# Reading an antibody interface on thioredoxin

The starting design is an antibody Fv modelled against bacterial thioredoxin. Its VH loops meet an acidic patch, while its VL loops rest along a neighbouring helix.

Target: MPAGSAVRDVTDDTFASEVLTESSKRPVVVDFWAPWCGPCRVLGPIIERVAAEYGGSVVLAKLNTDENPAVPSKFGIRSIPTLLIFKDGELKGSIVGFRPKSELKKRLDEALV

Starting design: VH: QVQLVQSGAEVKKPGASVKVSCKASGYTFTSWAIHWVRQAPGQGLEWMGRIRPGSGTTKYAPRLQDRVTMTRDTSTSTVYMELSSLRSEDTAVYYCARDGPSMTSFAYWGQGTTVTVSS VL: DVVMTQSPLSLPVTLGQPASISCKSSQSLTVNNKYNFLNWFQQRPGQSPRRLIYEASKRSSGVPDRFSGSGSGTDFTLKISRVEAEDVGVYYCMQSLHPPWTFGQGTRLEIK

Predicted structure:
């Protein structure tokens, strides 16, 4: 698998380089989650699979909101799971709550246009 | 109200170690990274590293990574910075600082701890 | 490491007059013409640093509106529209984009 298909764990202090700067090269999907969140644990593998279908042209990042509150605050994350889609340093889409694979793929394709 | 209260001044000889504490209150201790920044007399500020108290994971400035260790005790909401193999140039005021809602912005600072290294 | 260069290093100002401090970085601190990873701190005599400005231009809570920040790329400015006696101290810029985080040398503001 290309390096961009690997899941990245990002933190408040690495978000700028690993998400915002990276999104100028390739879109980055950020999965906002926490260990106590049951639906987050189900969504994580699903979005990993969806991202892998892009053959390294989309990066998946995960951010634990229990240990990294600054980024969620900056981008208005009020509930989890939430996915944010970044391209060219800009927020291009958001998906709040659990969604089936087909909807995740549709929303990601729309954000990539 | 966020507060960071540091341990008192220390005088050390070259080659010794020093361990400075920073006790946090007024927020969820395990949620926010704590950074350490030092200031030599009459000099500017130098970032030393940070610890995430929830996981205990650390990141250190490359210049110091061989001599600095950061730890925490979640039961007392306290982080520690230990600097070993002290030299006279390590004489400084040592600050702990917490991030704010904006990424890596050092919104809250401790009162500082003076460490003097002299023979 | 990103080098942060402040000017002037010493800034005597008449009470009630404006002051301006420049900070230049050896690498761009702007991502996609939108996000500026530049912060300003004030350190009054005998005190800890206090954050004044984050994201180049956003004032921290409780900071008077006579303080303003501007700039992008590698060039940033802190302005005080009317200097007051309580503004005496050292001002530092800091970049938070390229680890390790680095500070300018400081600008010492004094009342003439």
């Amino acid at each position: 698998m290309p390096a961009g298909s690997a899941v990245r764990d990002v933190t408040d202090d690495t978000f700028a380089s690993e998400v915002l700067t990276e999104s100028s090269k390739r879109p980055v999907v950020v999965d906002f989650w926490a260990p106590w969140c049951g639906p987050c644990r189900v969504l994580g593998p699903i979005i990993e699979r969806v991202a892998a279908e892009y053959g390294g042209s989309v990066v998946l990042a995960k951010l634990n909101t229990d240990e990294n509150p600054a980024v969620p605050s900056k981008f208005g994350i009020r509930s989890i799971p939430t996915l944010l889609i970044f391209k060219d340093g800009e927020l291009k889409g958001s998906i709040v709550g659990f969604r089936p694979k087909s909807e995740l793929k549709k929303r990601l394709d729309e954000a990539l246009v | 109200q966020v507060q960071l209260v540091q341990s008192g001044a220390e005088v050390k000889k070259p080659g010794a170690s020093v361990k400075v504490s920073c006790k946090a209150s007024g927020y969820t201790f395990t949620s926010w990274a704590i950074h350490w920044v030092r200031q030599a007399p009459g000099q500017g500020l130098e970032w030393m590293g940070r610890i995430r108290p929830g996981s205990g994971t650390t990141k250190y400035a490359p210049r110091l990574q061989d001599r600095v260790t950061m730890t925490r005790d979640t039961s007392t909401s306290t982080v520690y910075m230990e600097l070993s193999s002290l030299r006279s140039e390590d004489t400084a005021v040592y600050y702990c600082a917490r991030d704010g809602p904006s990424m890596t912005s050092f919104a809250y600072w401790g009162q500082g701890t003076t460490v003097t290294v002299s023979s | 490491d990103v080098v942060m260069t402040q000017s002037p290093l010493s800034l005597p100002v008449t009470l009630g007059q404006p002051a301006s401090i420049s900070c230049k970085s050896s690498q761009s601190l702007t991502v996609n013409n939108k996000y500026n990873f530049l912060n300003w701190f004030q350190q009054r005599p005998g005190q800890s640093p206090r954050r004044l400005i984050y994201e180049a231009s956003k004032r921290s809570s409780g900071v008077p509106d006579r303080f303003s920040g501007s700039g992008s790329g590698t060039d940033f400015t802190l302005k005080i529209s009317r200097v007051e006696a309580e503004d005496v101290g050292v001002y530092y810029c800091m970049q938070s984009l390229h680890p390790p985080w680095t500070f300018g040398q400081g600008t010492r503001l004094e009342i003439k």

Every structure here is computed, and every verdict on binding comes from those models rather than from measurement. Numbering is sequential along each chain. Binder residues carry a VH or VL label, and the rest belong to the target.

VH Arg50 and VH Arg52 form salt bridges with Asp13, and VH Met103 nestles against Phe15, Val71 and Lys74. Hydrophobic VL side chains cover Ala16 and Leu20, while VL Glu55 pairs with Lys74. Each round is compared with the baseline, the best design so far.

## The VL edge

Q: Tell me if changing VL valine 31 to alanine and VL phenylalanine 37 to lysine compromises binding.

A: No, predicted binding is about the same, and the baseline stays. The original residues cover Leu20 and Ala16. The variant sits differently, with VL Ala31 against Asp88, and VL Lys37 making a salt bridge to Asp88 and a hydrogen bond to the Ser24 backbone. These contacts may offset the lost hydrophobic packing.

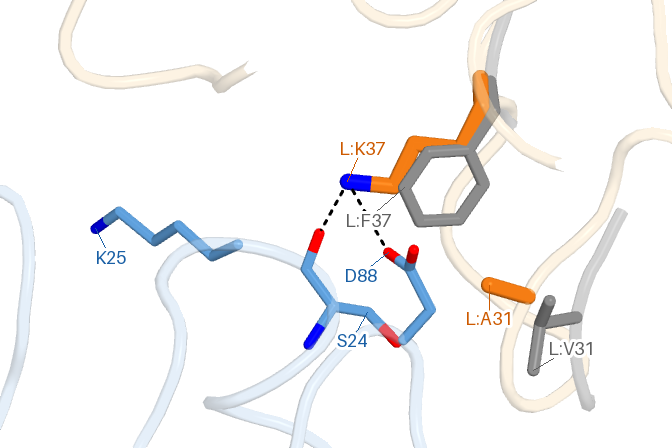
VL valine 31 to alanine and VL phenylalanine 37 to lysine near Ser24 and Asp88, with the old binder laid onto the new pose (old side chains gray, new orange, target blue). In every panel, a dashed line is a polar contact in that particular model; the text goes by what most predictions agree on, which may be fewer bonds.

Q: Does changing VL asparagine 32 to aspartate and VL glutamate 55 to phenylalanine improve complementarity with the target?

A: No, predicted binding worsens sharply, and the variant cannot be placed reliably. In the baseline, VL Asn32 rests on Gly89 and VL Glu55 pairs with Lys74. Removing that salt bridge and adding negative charge near Asp88 and Glu90 could both hurt.

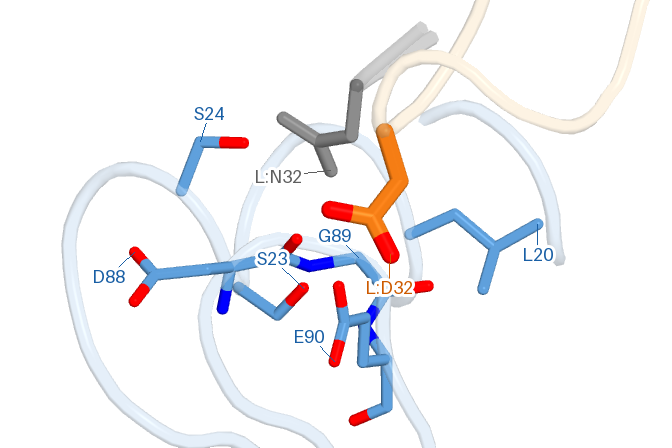
VL asparagine 32 to aspartate, laid onto the earlier pose near Asp88, Gly89 and Glu90.

## Around the third VH loop

Q: Does changing VH serine 102 to tryptophan strengthen binding?

A: No, modelled binding stays about the same, so serine remains. Where serine grazes Ala70, tryptophan packs broadly, including against Phe15, Leu20 and Phe75. However, the pose shifts, and VH Arg52 loses Thr11 and trades its Asp13 salt bridge for one with Asp12. The gains and losses may cancel.

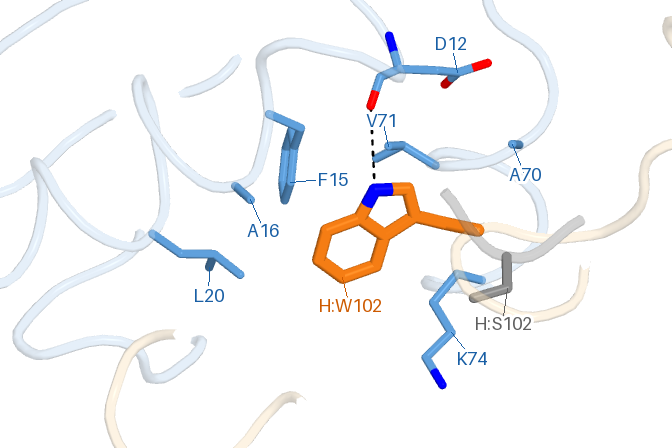
VH serine 102 to tryptophan among Phe15, Leu20, Ala70 and Lys74.

Q: Tell me if changing VH proline 101 to glutamine and VH threonine 104 to isoleucine compromises binding.

A: Yes, predicted binding is compromised, and no dependable pose emerges. The proline only brushes Ala70 and Ser73, as the threonine does Asp12 and Asp13, so lost contacts do not explain the result.

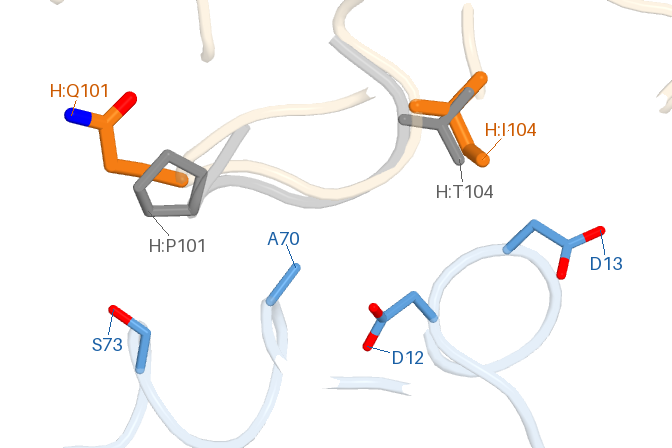
VH proline 101 to glutamine and VH threonine 104 to isoleucine beside Asp12, Asp13, Ala70 and Ser73.

Q: Does changing VH proline 101 to glycine and VL proline 99 to leucine improve the fit?

A: Yes, predicted binding improves, and both replacements enter the baseline. VH Gly101 gives up the proline's faint contacts, while VL Leu99 just reaches Thr14, where its predecessor had no lasting partner. These small differences explain little, and neither replacement can take sole credit.

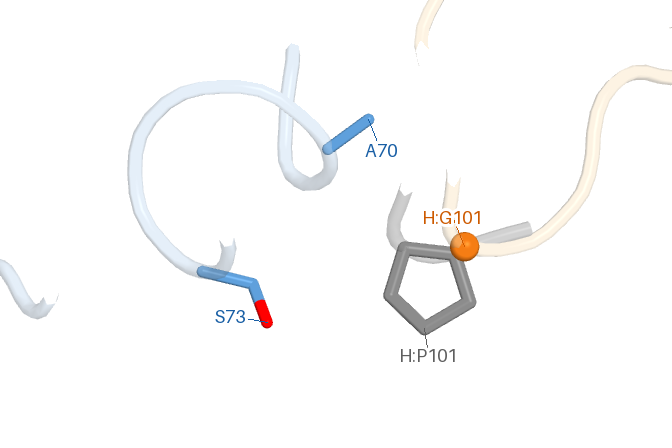
VH proline 101 to glycine near Ala70 and Ser73.

## The acidic patch and its neighbours

Q: Does changing VH serine 55 to glycine and VL leucine 97 to alanine strengthen binding?

A: No, computed binding gets much weaker, with no reliable pose. The VH Ser55 backbone hydrogen-bonds to Glu67, and VL Leu97 covers Ala16. Glycine may loosen its loop, and alanine may be too short to maintain the packing.

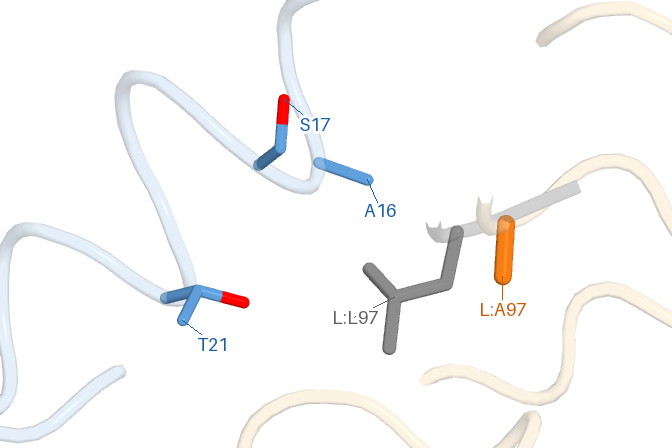
VL leucine 97 to alanine beside Ala16, Ser17 and Thr21.

Q: Tell me if changing VH arginine 52 to tyrosine and VH methionine 103 to valine compromises binding.

A: Yes, predicted binding is badly compromised, and the placement becomes uncertain. The arginine pairs with Asp13 and hydrogen-bonds to Asn68 and the Glu67 backbone, a network that neutral tyrosine is unlikely to reproduce. Valine also lacks methionine's reach toward Phe15, Val71 and Lys74.

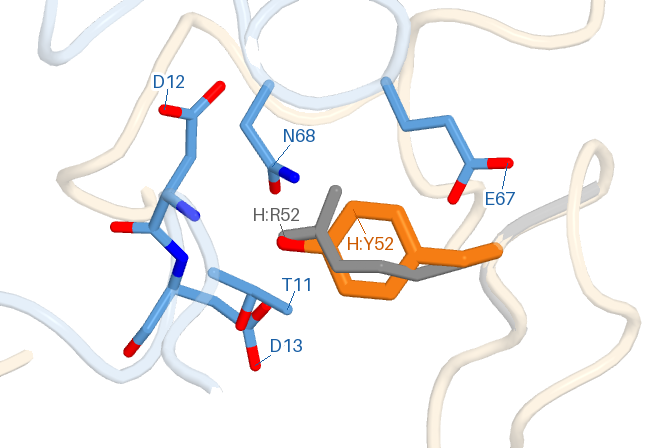
VH arginine 52 to tyrosine, laid onto the earlier pose near Asp13, Glu67 and Asn68.

Q: Does changing VH arginine 52 to tyrosine and VH serine 102 to glycine improve complementarity?

A: No, modelled binding again worsens greatly, without a settled pose. The serine has only a glancing contact with Ala70, so losing the arginine's network is the likelier cause, although neither round isolates it.

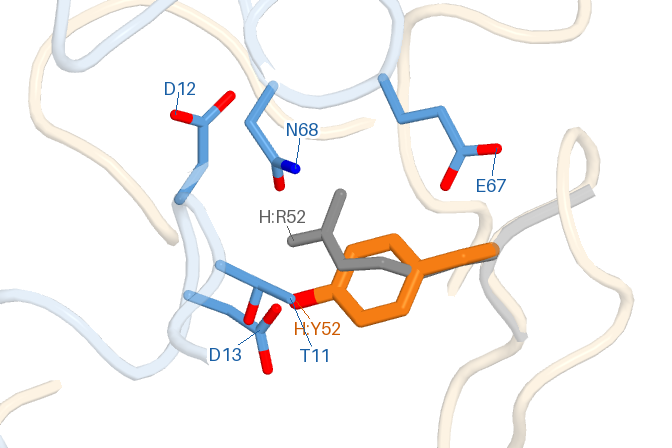
VH arginine 52 to tyrosine, overlaid on the earlier pose beside Thr11, Asp12 and Asp13.

## The VL rim and the helical face

Q: Does changing VL asparagine 32 to serine strengthen binding?

A: Yes, it strengthens predicted binding and joins the baseline. Serine keeps the Gly89 contact and adds a hydrogen bond to the Asp88 backbone, while VL Phe37 now reaches Leu20. The shorter polar side chain may let this edge settle closer.

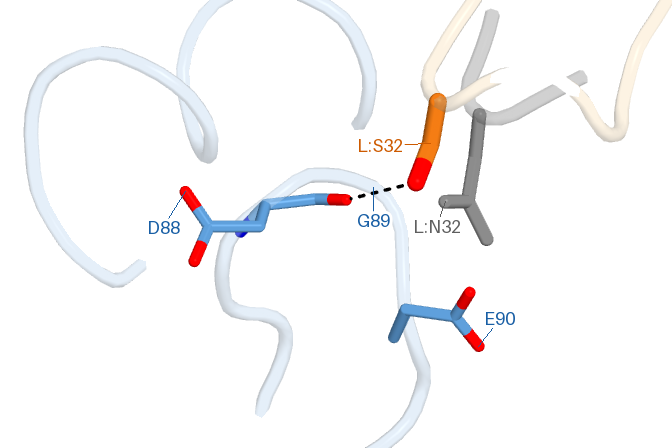
VL asparagine 32 to serine beside Asp88, Gly89 and Glu90.

Q: Tell me if changing VH methionine 103 to lysine and VL phenylalanine 37 to tryptophan compromises binding.

A: Yes, computed binding suffers heavily, and no trustworthy pose remains. Lysine would bring positive charge into the methionine's largely nonpolar site beside Lys74. Tryptophan may crowd Ala16 and Leu20, which phenylalanine already covers.

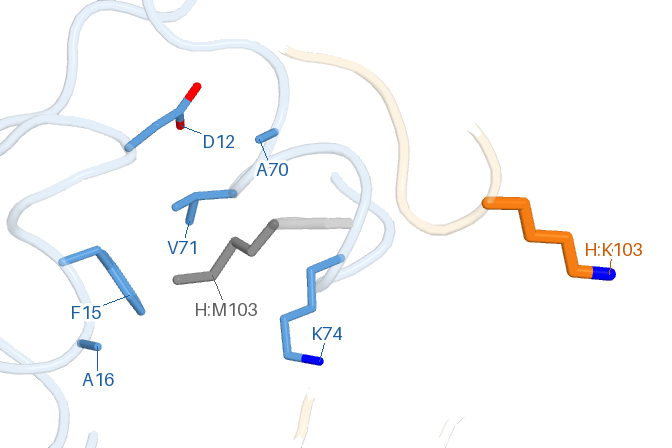
VH methionine 103 to lysine, laid onto the earlier pose near Phe15, Val71 and Lys74.

Q: Does changing VL leucine 97 to phenylalanine improve complementarity?

A: No, predicted binding worsens. Both side chains lie against Ala16, so the contacts give no clear reason. A flat ring may simply fit less well than branched leucine.

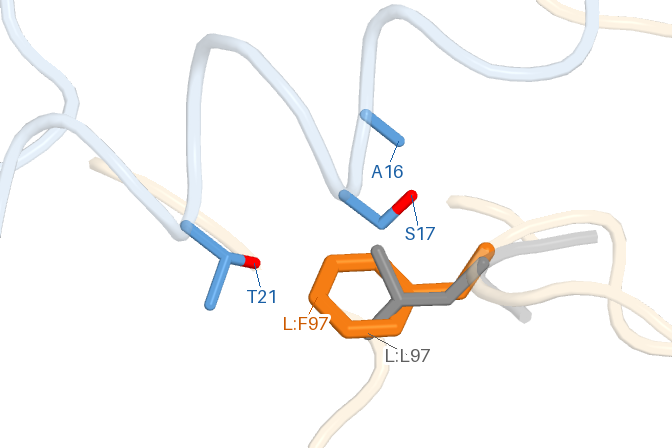
VL leucine 97 to phenylalanine beside Ala16, Ser17 and Thr21.

## The second and third VH loops

Q: Does changing VH glycine 54 to leucine and VL histidine 98 to glutamine strengthen binding?

A: Yes, modelled binding strengthens, and both replacements are kept. Glycine hardly reaches Glu67, whereas leucine lies against Asp66 and Glu67. VL residue 98 skims Ser17 either way. Elsewhere, VH Ser102 gains a backbone hydrogen bond with Asp12, and VL Tyr35 leaves Lys74. The leucine's packing plausibly helps, but it is not tested alone.

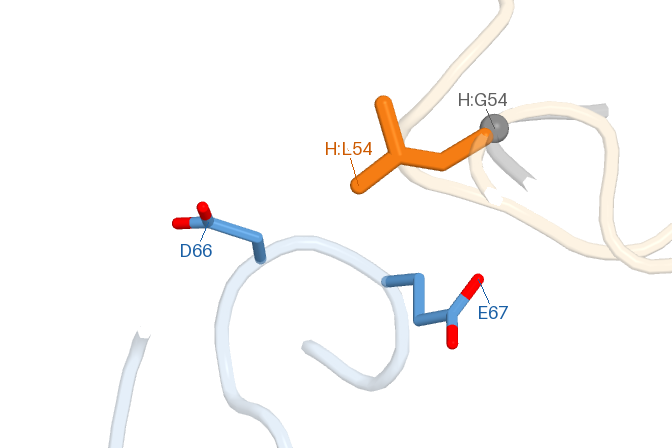
VH glycine 54 to leucine beside Asp66 and Glu67.

Q: Tell me if changing VH serine 102 to arginine and VL lysine 58 to glutamate compromises binding.

A: Yes, predicted binding drops steeply, leaving the pose unresolved. Glutamate might be expected to relieve repulsion between VL Lys58 and Lys74. But VH Ser102 now hydrogen-bonds to the backbones of Asp12 and Asp13, and a long, charged arginine may disrupt that arrangement.

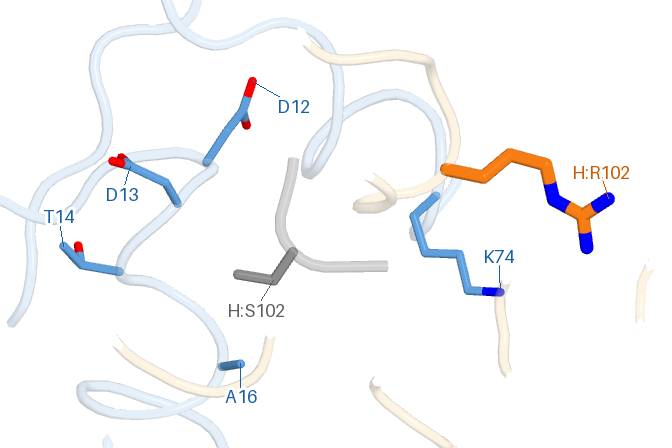
VH serine 102 to arginine, laid onto the earlier pose near Asp12, Asp13 and Lys74.

Q: Does returning VH glycine 101 to proline improve the fit?

A: No, computed binding is essentially unchanged, so glycine stays. Neither residue makes much contact, and neighbouring VH Ser102 trades its backbone bond with Asp12 for bonds to Ala70 and Ser73. This hints that VL Leu99 mattered in the earlier pairing, though the baseline has since changed.

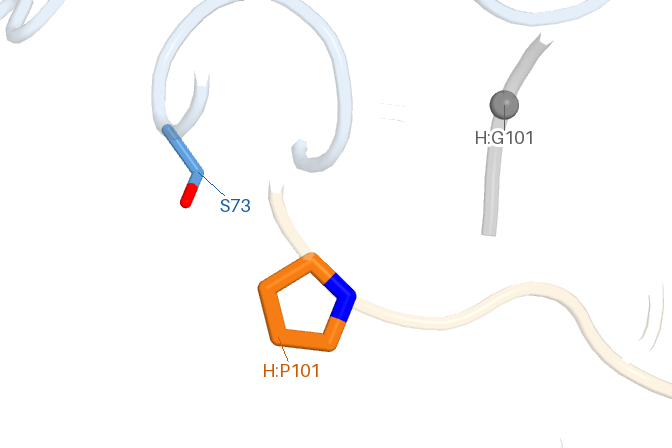
VH glycine 101 to proline near Ser73, with the old binder laid onto the new pose.

Q: Does changing VH glycine 101 to tyrosine and VL leucine 99 to threonine strengthen binding?

A: No, predicted binding gets much weaker. Tyrosine gains packing against Ser73, but VH Ser102 loses its hydrogen bonds to Asp12 and Asp13. VL residue 99 also loses its light touch on Asp13 and Thr14, so either replacement could be responsible.

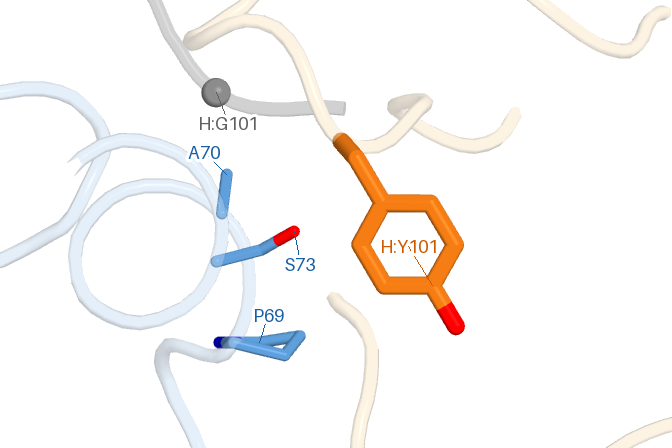
VH glycine 101 to tyrosine near Pro69, Ala70 and Ser73, with the old binder laid onto the new pose.

## The whole interface

The best design carries VH Leu54, VH Gly101, VL Ser32, VL Gln98 and VL Leu99, and its predicted binding is far better than the start's.

Final design: VH: QVQLVQSGAEVKKPGASVKVSCKASGYTFTSWAIHWVRQAPGQGLEWMGRIRPLSGTTKYAPRLQDRVTMTRDTSTSTVYMELSSLRSEDTAVYYCARDGGSMTSFAYWGQGTTVTVSS VL: DVVMTQSPLSLPVTLGQPASISCKSSQSLTVSNKYNFLNWFQQRPGQSPRRLIYEASKRSSGVPDRFSGSGSGTDFTLKISRVEAEDVGVYYCMQSLQLPWTFGQGTRLEIK

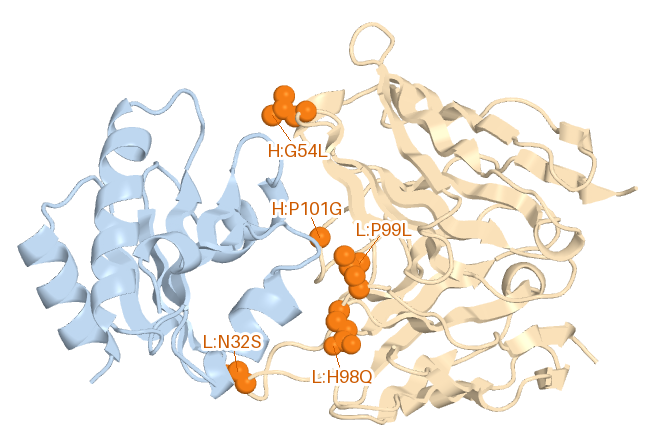
The final complex, with thioredoxin pale blue, the binder pale orange and side chains that differ from the start as orange spheres.

The predictions favor arginines at VH 50 and 52 facing Asp13, with VH Leu54 and VH Ser55 beside Glu67. On the helices, they favor hydrophobic side chains of matched size: VL Leu97 and VL Phe37 over Ala16, and VH Met103 against Lys74, whose charge is met by VL Glu55. Small, polar serine suits VL 32 near Gly89 and VH 102 near the Asp12 backbone, though tryptophan is tolerated at VH 102 in the starting design.

The models disfavor phenylalanine at VL 97. Paired replacements also caution, less specifically, against removing the charges at VH 52 or VL 55, adding positive charge at VH 102 or 103, and placing large side chains at VH 101.